Fitting a minibinder to ribosomal protein uL10

The site on the bacterial large ribosomal subunit protein uL10 poses a problem of mixed chemistry. Helices rich in leucine, isoleucine and valine lie beside strands and loops that offer acidic side chains and exposed backbone. A binder has to cover the greasy surface while finding partners for the polar groups it takes away from water.

The target sequence: MDRQGKEQLKNDLAEKFSKSSAVIVAEYRGMTVEEVTDLRVKLREVSAEFKVIKNRIAKKAIEAEVTDMKDLSDKLVGPIGIVCAYGDSAQATKTVLEFAKGNPNLKVTAGHMEGSVVNTDELKAIADLPSKEVLLGQIVGSLVAPHRGLLGVLNGVSRNLVQVINAIKDKKS

The starting binder, of 63 residues: DDPAFERLLREAREKGFSDEEVERIRREYLRRVAENAEKSPRLAEAAAVIFRILFRRFLDALQ

Computed backbone of the complex, before any changes:
Amino acid sequence: MDRQGKEQLKNDLAEKFSKSSAVIVAEYRGMTVEEVTDLRVKLREVSAEFKVIKNRIAKKAIEAEVTDMKDLSDKLVGPIGIVCAYGDSAQATKTVLEFAKGNPNLKVTAGHMEGSVVNTDELKAIADLPSKEVLLGQIVGSLVAPHRGLLGVLNGVSRNLVQVINAIKDKKS
Amino acid sequence: DDPAFERLLREAREKGFSDEEVERIRREYLRRVAENAEKSPRLAEAAAVIFRILFRRFLDALQ
Repeated sequence: MDRQGKEQLKNDLAEKFSKSSAVIVAEYRGMTVEEVTDLRVKLREVSAEFKVIKNRIAKKAIEAEVTDMKDLSDKLVGPIGIVCAYGDSAQATKTVLEFAKGNPNLKVTAGHMEGSVVNTDELKAIADLPSKEVLLGQIVGSLVAPHRGLLGVLNGVSRNLVQVINAIKDKKS
Repeated sequence: DDPAFERLLREAREKGFSDEEVERIRREYLRRVAENAEKSPRLAEAAAVIFRILFRRFLDALQ
């Protein structure tokens, strides 16, 4: 691939990163074409896509165009693909992690969402966040002060997150 | 100085959150970050990002 072709790939990837609510990094080595196709079908259902990338091109796209993702560059190691989520970041995370439970060759290693890099343990916690339907039910049930529903949910999720992180130990990070 | 969180507060105001409600959310955010920072810097960052993701999901549900 010539220099102009690499520049186009970088620009295309930078555009996808800019549109994404989340980017999830996964090792996919050992997956068959059929398994990757299944992953792509499931991700399309949640407004996400899976893309095999060249790490140097992805790093250049981040450096040049998407500097708020700069901390993700250290996670782009080895033969990886990325999931770009264009809808709800937690729903896309859940979809990828559930697929990985059924396919041990897909190994989620990191992600970037809402301005931060997240590790696999944090992604598991994100996948367990209340659904929009659950949140909407809590909002409707709190008609006088709907914003109090948010704070109540945050109390439950925050306690759960501390337990997960303490149990797994983040000293390796 | 948290640009991702400040964007969420701005979006909340656009969806009708009052100044008082925004300040309550800000206080809770800062309290959770500080509480987890006493344990470790990594827990503080995790709490911050989880809070932001849930807050965005909550704002999206209000549509």

The structures here are computed, and every effect on binding comes from a calculation rather than an experiment. The binder meets the target mainly through its third helix, with help from its second. All mutations are in the binder, and each round is compared with the running best, initially the starting design.

Round 1 tries L54F. On the third helix, L54 rests against target L135, V153, L154 and V157. The predicted effect is strongly negative. The mutant cannot be placed reliably on the target, so its contacts are unknown, but a rigid ring may be too bulky for the space leucine occupies.

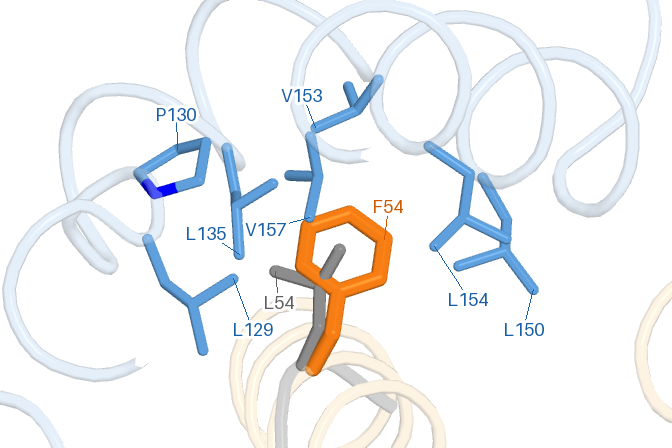
L54F near target L135, V153, L154 and V157, with the old side chain gray, the new one orange and target residues blue. Only one of the repeated predictions is pictured each time, with dashes for its possible hydrogen bonds; the text counts only contacts that most of the models share.

Round 2 makes R57Q. This third-helix arginine forms a salt bridge with target D88, hydrogen-bonds to the backbone of target L129 and P130, and leans on target L135. Here the predicted effect is negative, and no dependable pose emerges. Glutamine is shorter and uncharged, so it probably cannot serve both the acid and the backbone.

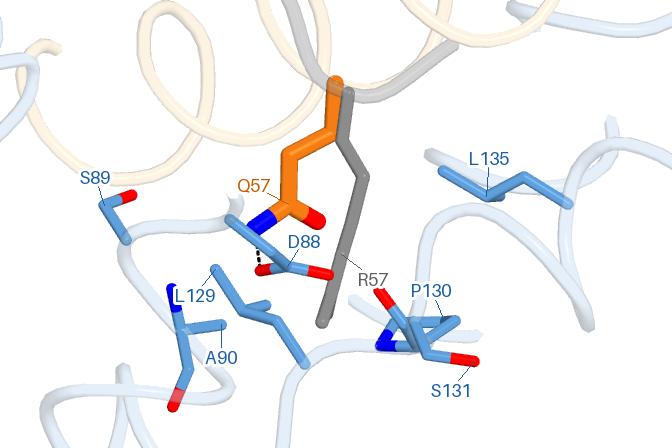
R57Q beside target D88, L129, P130 and L135.

Round 3 combines R32K+V49L+A61H. From the second helix, R32 touches target L154 and N155 and hydrogen-bonds to both and to target S158. On the third, V49 lies against target S116 and V118, while A61 grazes target K132, L136 and I139. The trio has a large negative predicted effect. With the pose uncertain, no single mutation can be blamed.

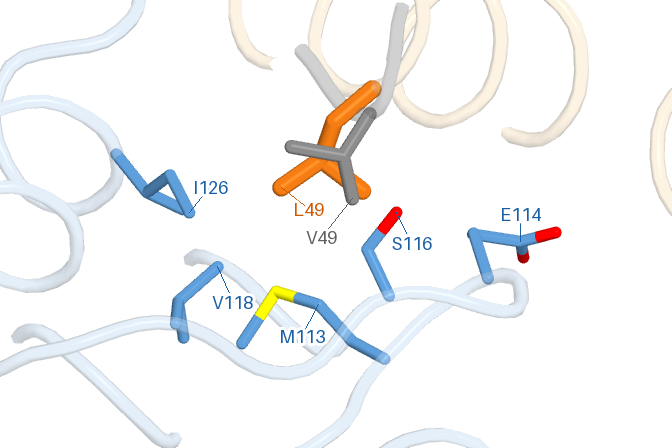
V49L near target M113, S116 and V118.

Round 4 tests P41R, early in the third helix, where proline makes no consistent contact with the target. The predicted effect is sharply negative, with no trustworthy placement. The contacts do not explain this. Proline often suits the start of a helix, so it may help shape the binder itself.

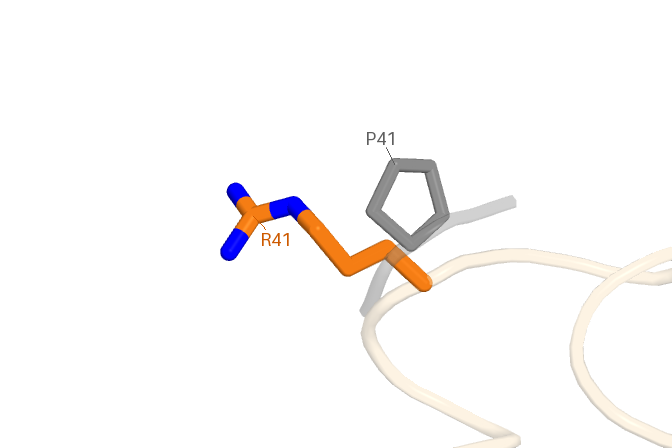
P41R, with no target residue near enough to draw.

Round 5 brings together R32N+L43A+R52H. R32 has the contacts just described, L43 touches target I165, and R52 lies along target E114, hydrogen-bonding to its backbone and to target S116. Their joint predicted effect is negative, and the binder's position is unresolved. All three side chains get shorter and may fall short of their partners, but their contributions cannot be separated.

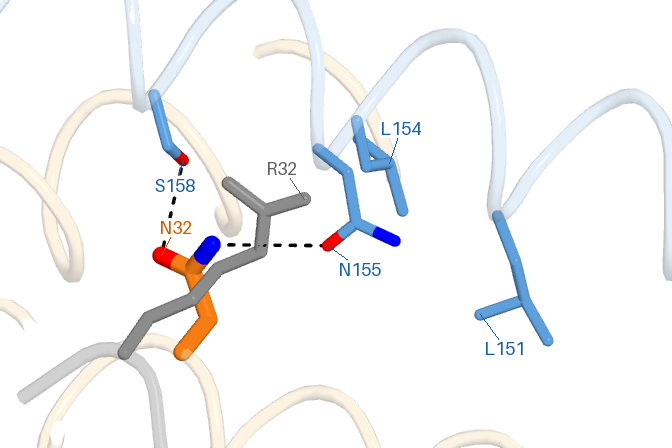
R32N beside target L154, N155 and S158.

In round 6, R42M replaces a third-helix arginine that forms a salt bridge with target E122. The predicted effect proves strongly negative. No reliable pose is available, though methionine cannot pair with a carboxylate and may leave that acid without a partner.

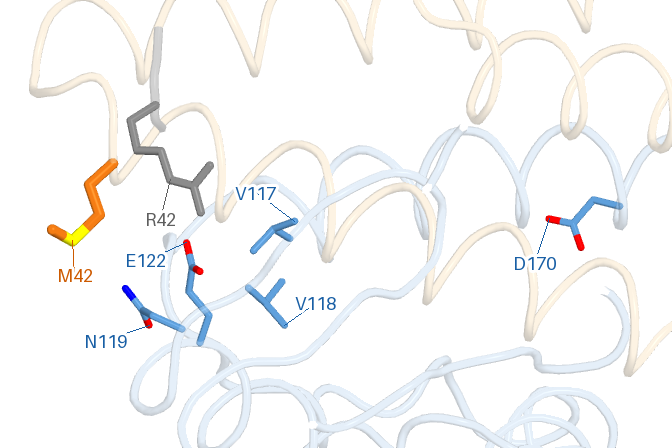
R42M near target V117, V118 and E122.

Round 7 introduces R52E, changing on its own the arginine that engages target E114 and S116. A large negative effect is predicted, again without a credible pose. Glutamate cannot donate arginine's hydrogen bonds, and it would probably be repelled by target E114.

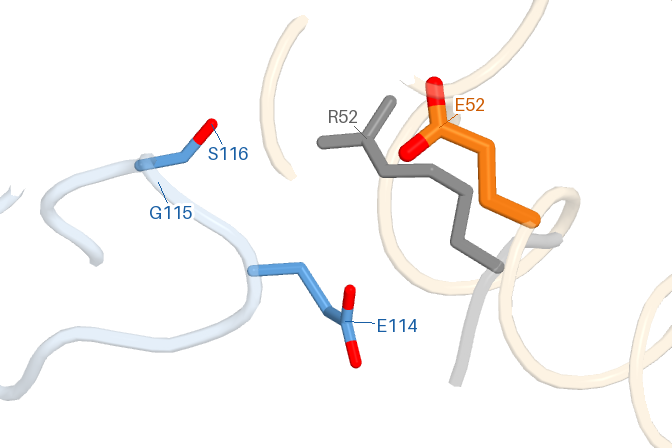
R52E beside target E114, G115 and S116.

Round 8 makes R32Q alone, at the position contacting target L154, N155 and S158. The predicted effect is neutral, and the starting design remains the running best. Q32 keeps no lasting contact, while binder V49 picks up target M113. The arginine's hydrogen bonds appear dispensable, perhaps because water serves those target groups about as well.

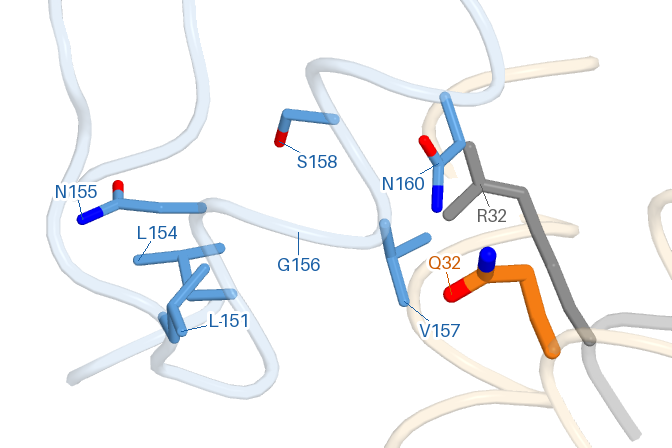
R32Q near target L154, N155 and S158.

Round 9 tries E45H on the third helix, where glutamate hydrogen-bonds to target S116. The predicted effect is positive, and E45H enters the running best. H45 hydrogen-bonds to the backbone of target V117 and to target E122. Histidine can donate as well as accept hydrogen bonds, and the swap removes a negative charge near an acid, both plausible benefits. Binder R42 loses its salt bridge to target E122, so that pairing is not essential in this design.

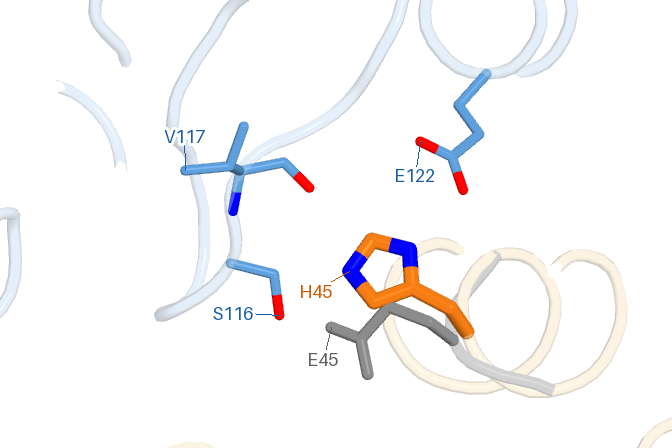
E45H beside target S116, V117 and E122.

Round 10 repeats L54F, now with H45 present and the leucine touching target L135, V153 and L154. Its predicted effect is negative. F54 keeps those neighbours and also reaches target P130, L150 and V157. Touching more residues need not mean fitting better, and the ring may crowd the interface.

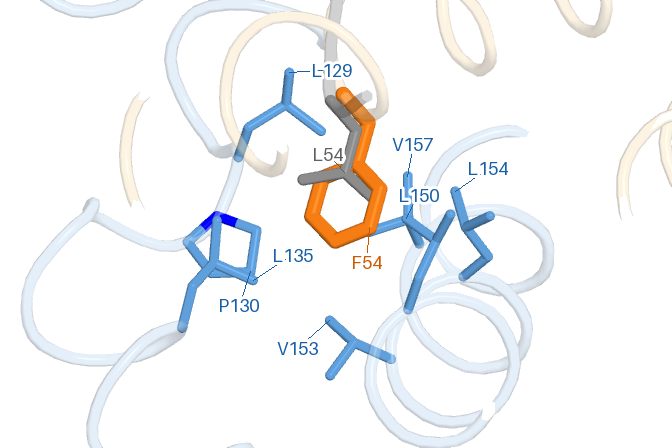
L54F among target P130, L135, L150, V153, L154 and V157.

Round 11 puts L54K at the same position against target L135, V153 and L154. This too has a negative predicted effect. The binder shifts, K54 only brushes target I165 and I168, and binder F17, E21 and E28 lose their packing against target H147 or L151. A long, charged side chain is probably costly to bury in this hydrophobic patch.

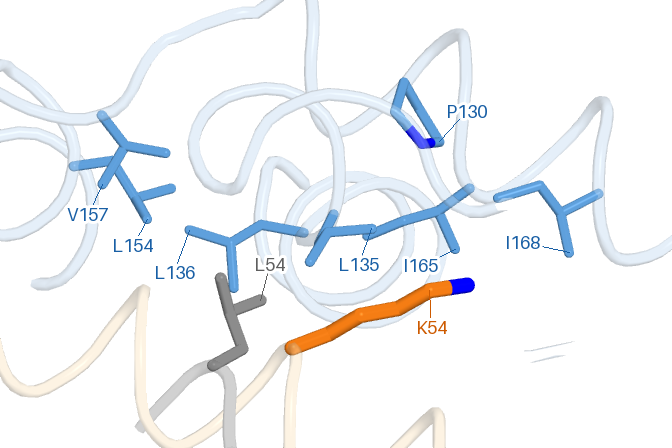
L54K with target L135, L154, I165 and I168.

Round 12 tests E21Q on the second helix, where glutamate rests against target H147. The predicted effect is negligible, and the mutation is not kept. Q21 makes the same contact, suggesting that shape matters more than charge here.

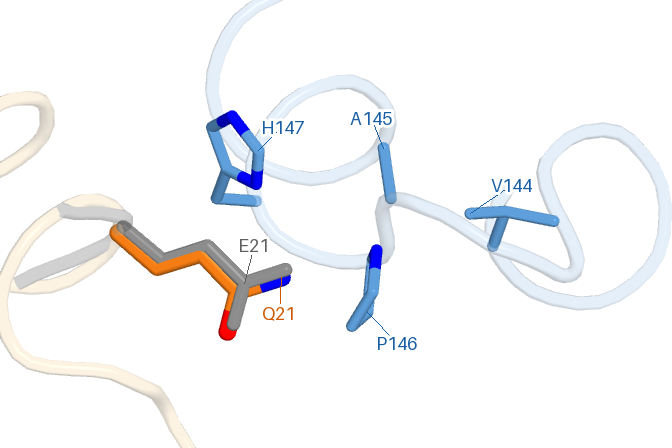
E21Q beside target P146 and H147.

Round 13 makes F58Y late in the third helix, where the ring covers target I139, P146, G149 and L150. Predicted binding is essentially unchanged, so phenylalanine stays. Y58 retains most of the packing and hydrogen-bonds to the backbone of target P146. That bond may only repay the cost of taking the hydroxyl out of water.

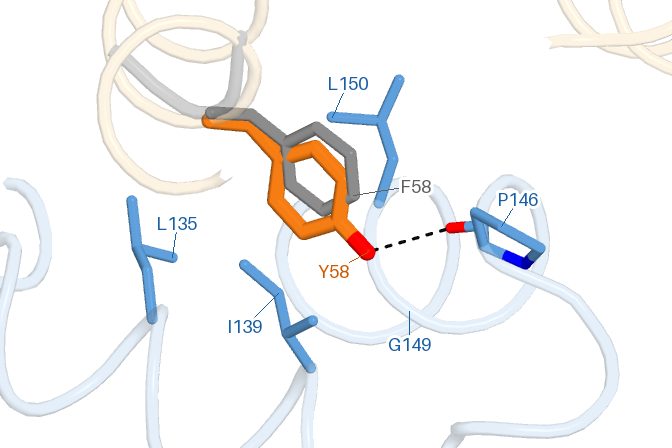
F58Y near target I139, P146, G149 and L150.

Round 14 tries F58I, replacing the same ring over target I139, P146, G149 and L150. A positive effect is predicted, and F58I joins E45H in the running best. I58 keeps target I139 and L150 and exchanges the others for target L135 and L154. A compact, branched side chain seems to nest among these aliphatic residues better than either ring. Contacts elsewhere also adjust: binder F17 reaches target L150, E28 replaces R32 in hydrogen-bonding to the side chain of target N155, and R24 comes near the like-charged target R148.

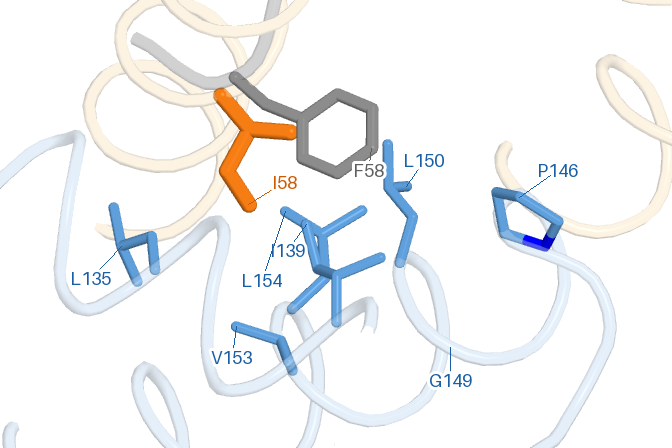
F58I among target L135, I139, L150 and L154.

Round 15 combines A46L+L54N+L62I. A46 touches target E122, L54 now lies against target L129, L135, L154 and V157, and L62, in the binder's tail, skims target L136 and L150. Together their predicted effect is positive, and all three are carried forward. L46 extends to target A125, N54 stays against target L135 and L154, and I62 has no persistent contact. Binder R32 takes over from E28 at target N155, and R24 moves away from target R148. Leucine may fill space that alanine left empty, and asparagine is close to leucine in size, but none can be credited individually. The contacts do not explain why a polar residue is accepted at 54.

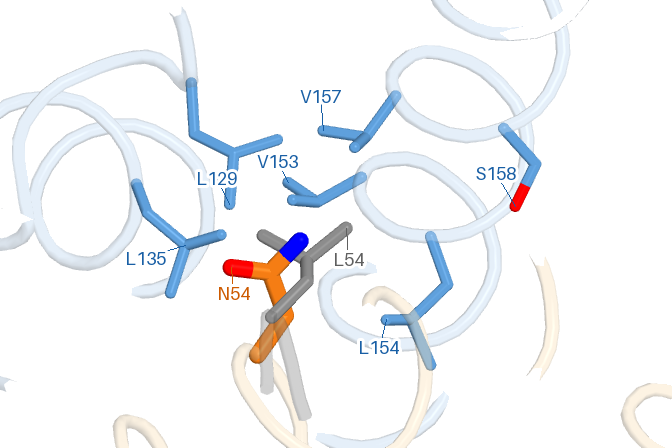
L54N near target L129, L135, L154 and V157.

Round 16 tests R52V, at the arginine still hydrogen-bonded to target S116 and the backbone of target E114. The predicted effect is heavily negative. V52 touches target E114 but makes neither bond. The pose shifts, bringing binder I62 to target V164 while F51 leaves target L154 and R32 loses contacts at target N155 and S158. As with glutamate, the likely deficit is a long, positive hydrogen-bond donor that holds the helix in register.

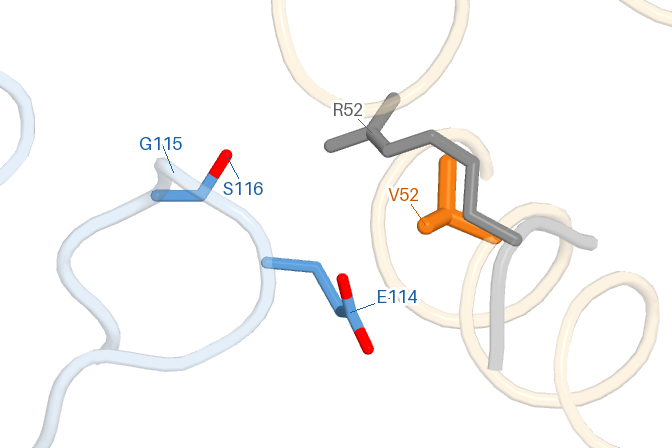
R52V beside target E114, G115 and S116.

Round 17 makes L46F+I53N+R57Q. L46 contacts target E122 and A125, and I53 sits against target M113 and I126. R57 pairs with target D88, bonds to the backbone of target P130 and touches target K132. For this set the predicted effect is strongly negative. The binder adopts a different pose, with F46 against target M113, S116, V118 and I126, and N53 scarcely reaching target E114. Q57 hydrogen-bonds to target K132 and the backbone of target G87. R57Q was unfavourable alone in the starting design and probably contributes, while the ring may be taking over the patch that I53 covered.

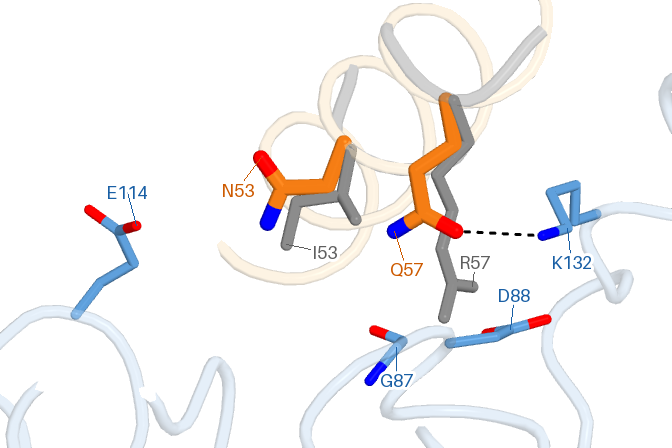
R57Q and I53N near target G87, D88, E114 and K132, with the old binder laid onto the new pose.

The overall best is the round 15 design, carrying E45H+A46L+L54N+F58I+L62I. Its modelled interface is confident, and the predicted effect relative to the start is strongly positive.

Its sequence: DDPAFERLLREAREKGFSDEEVERIRREYLRRVAENAEKSPRLAHLAAVIFRINFRRILDAIQ

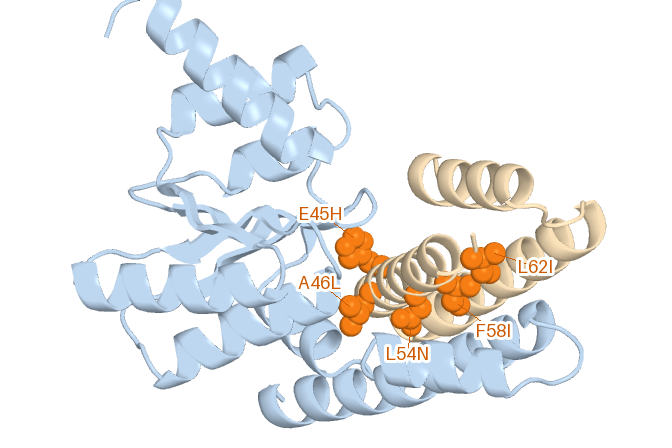
The final complex, with the target pale blue, the binder pale orange and side chains that differ from the start as orange spheres.

The predictions favor a third helix with compact packing and well-placed polar anchors. They favor arginine at binder position 52, facing target E114 and S116, and at 57, facing target D88 and the P130 backbone. Binder R56 also pairs with target E114, though it is untested. Histidine is preferred to glutamate at 45, beside the target V117 backbone, and isoleucine to an aromatic ring at 58, among target L135, I139 and L150. Binder L46, V49, I50, F51 and I53 supply further hydrophobic packing, although none is varied alone. Position 54 appears to want a modest side chain, either leucine or, alongside L46 and I62, asparagine. The second helix is more forgiving where tested, accepting glutamine at 21 or 32.

The predictions argue against phenylalanine or lysine at 54, glutamate or valine at 52, and glutamine at 57. They also disfavor arginine for P41 and methionine for R42, both tried only in the starting design.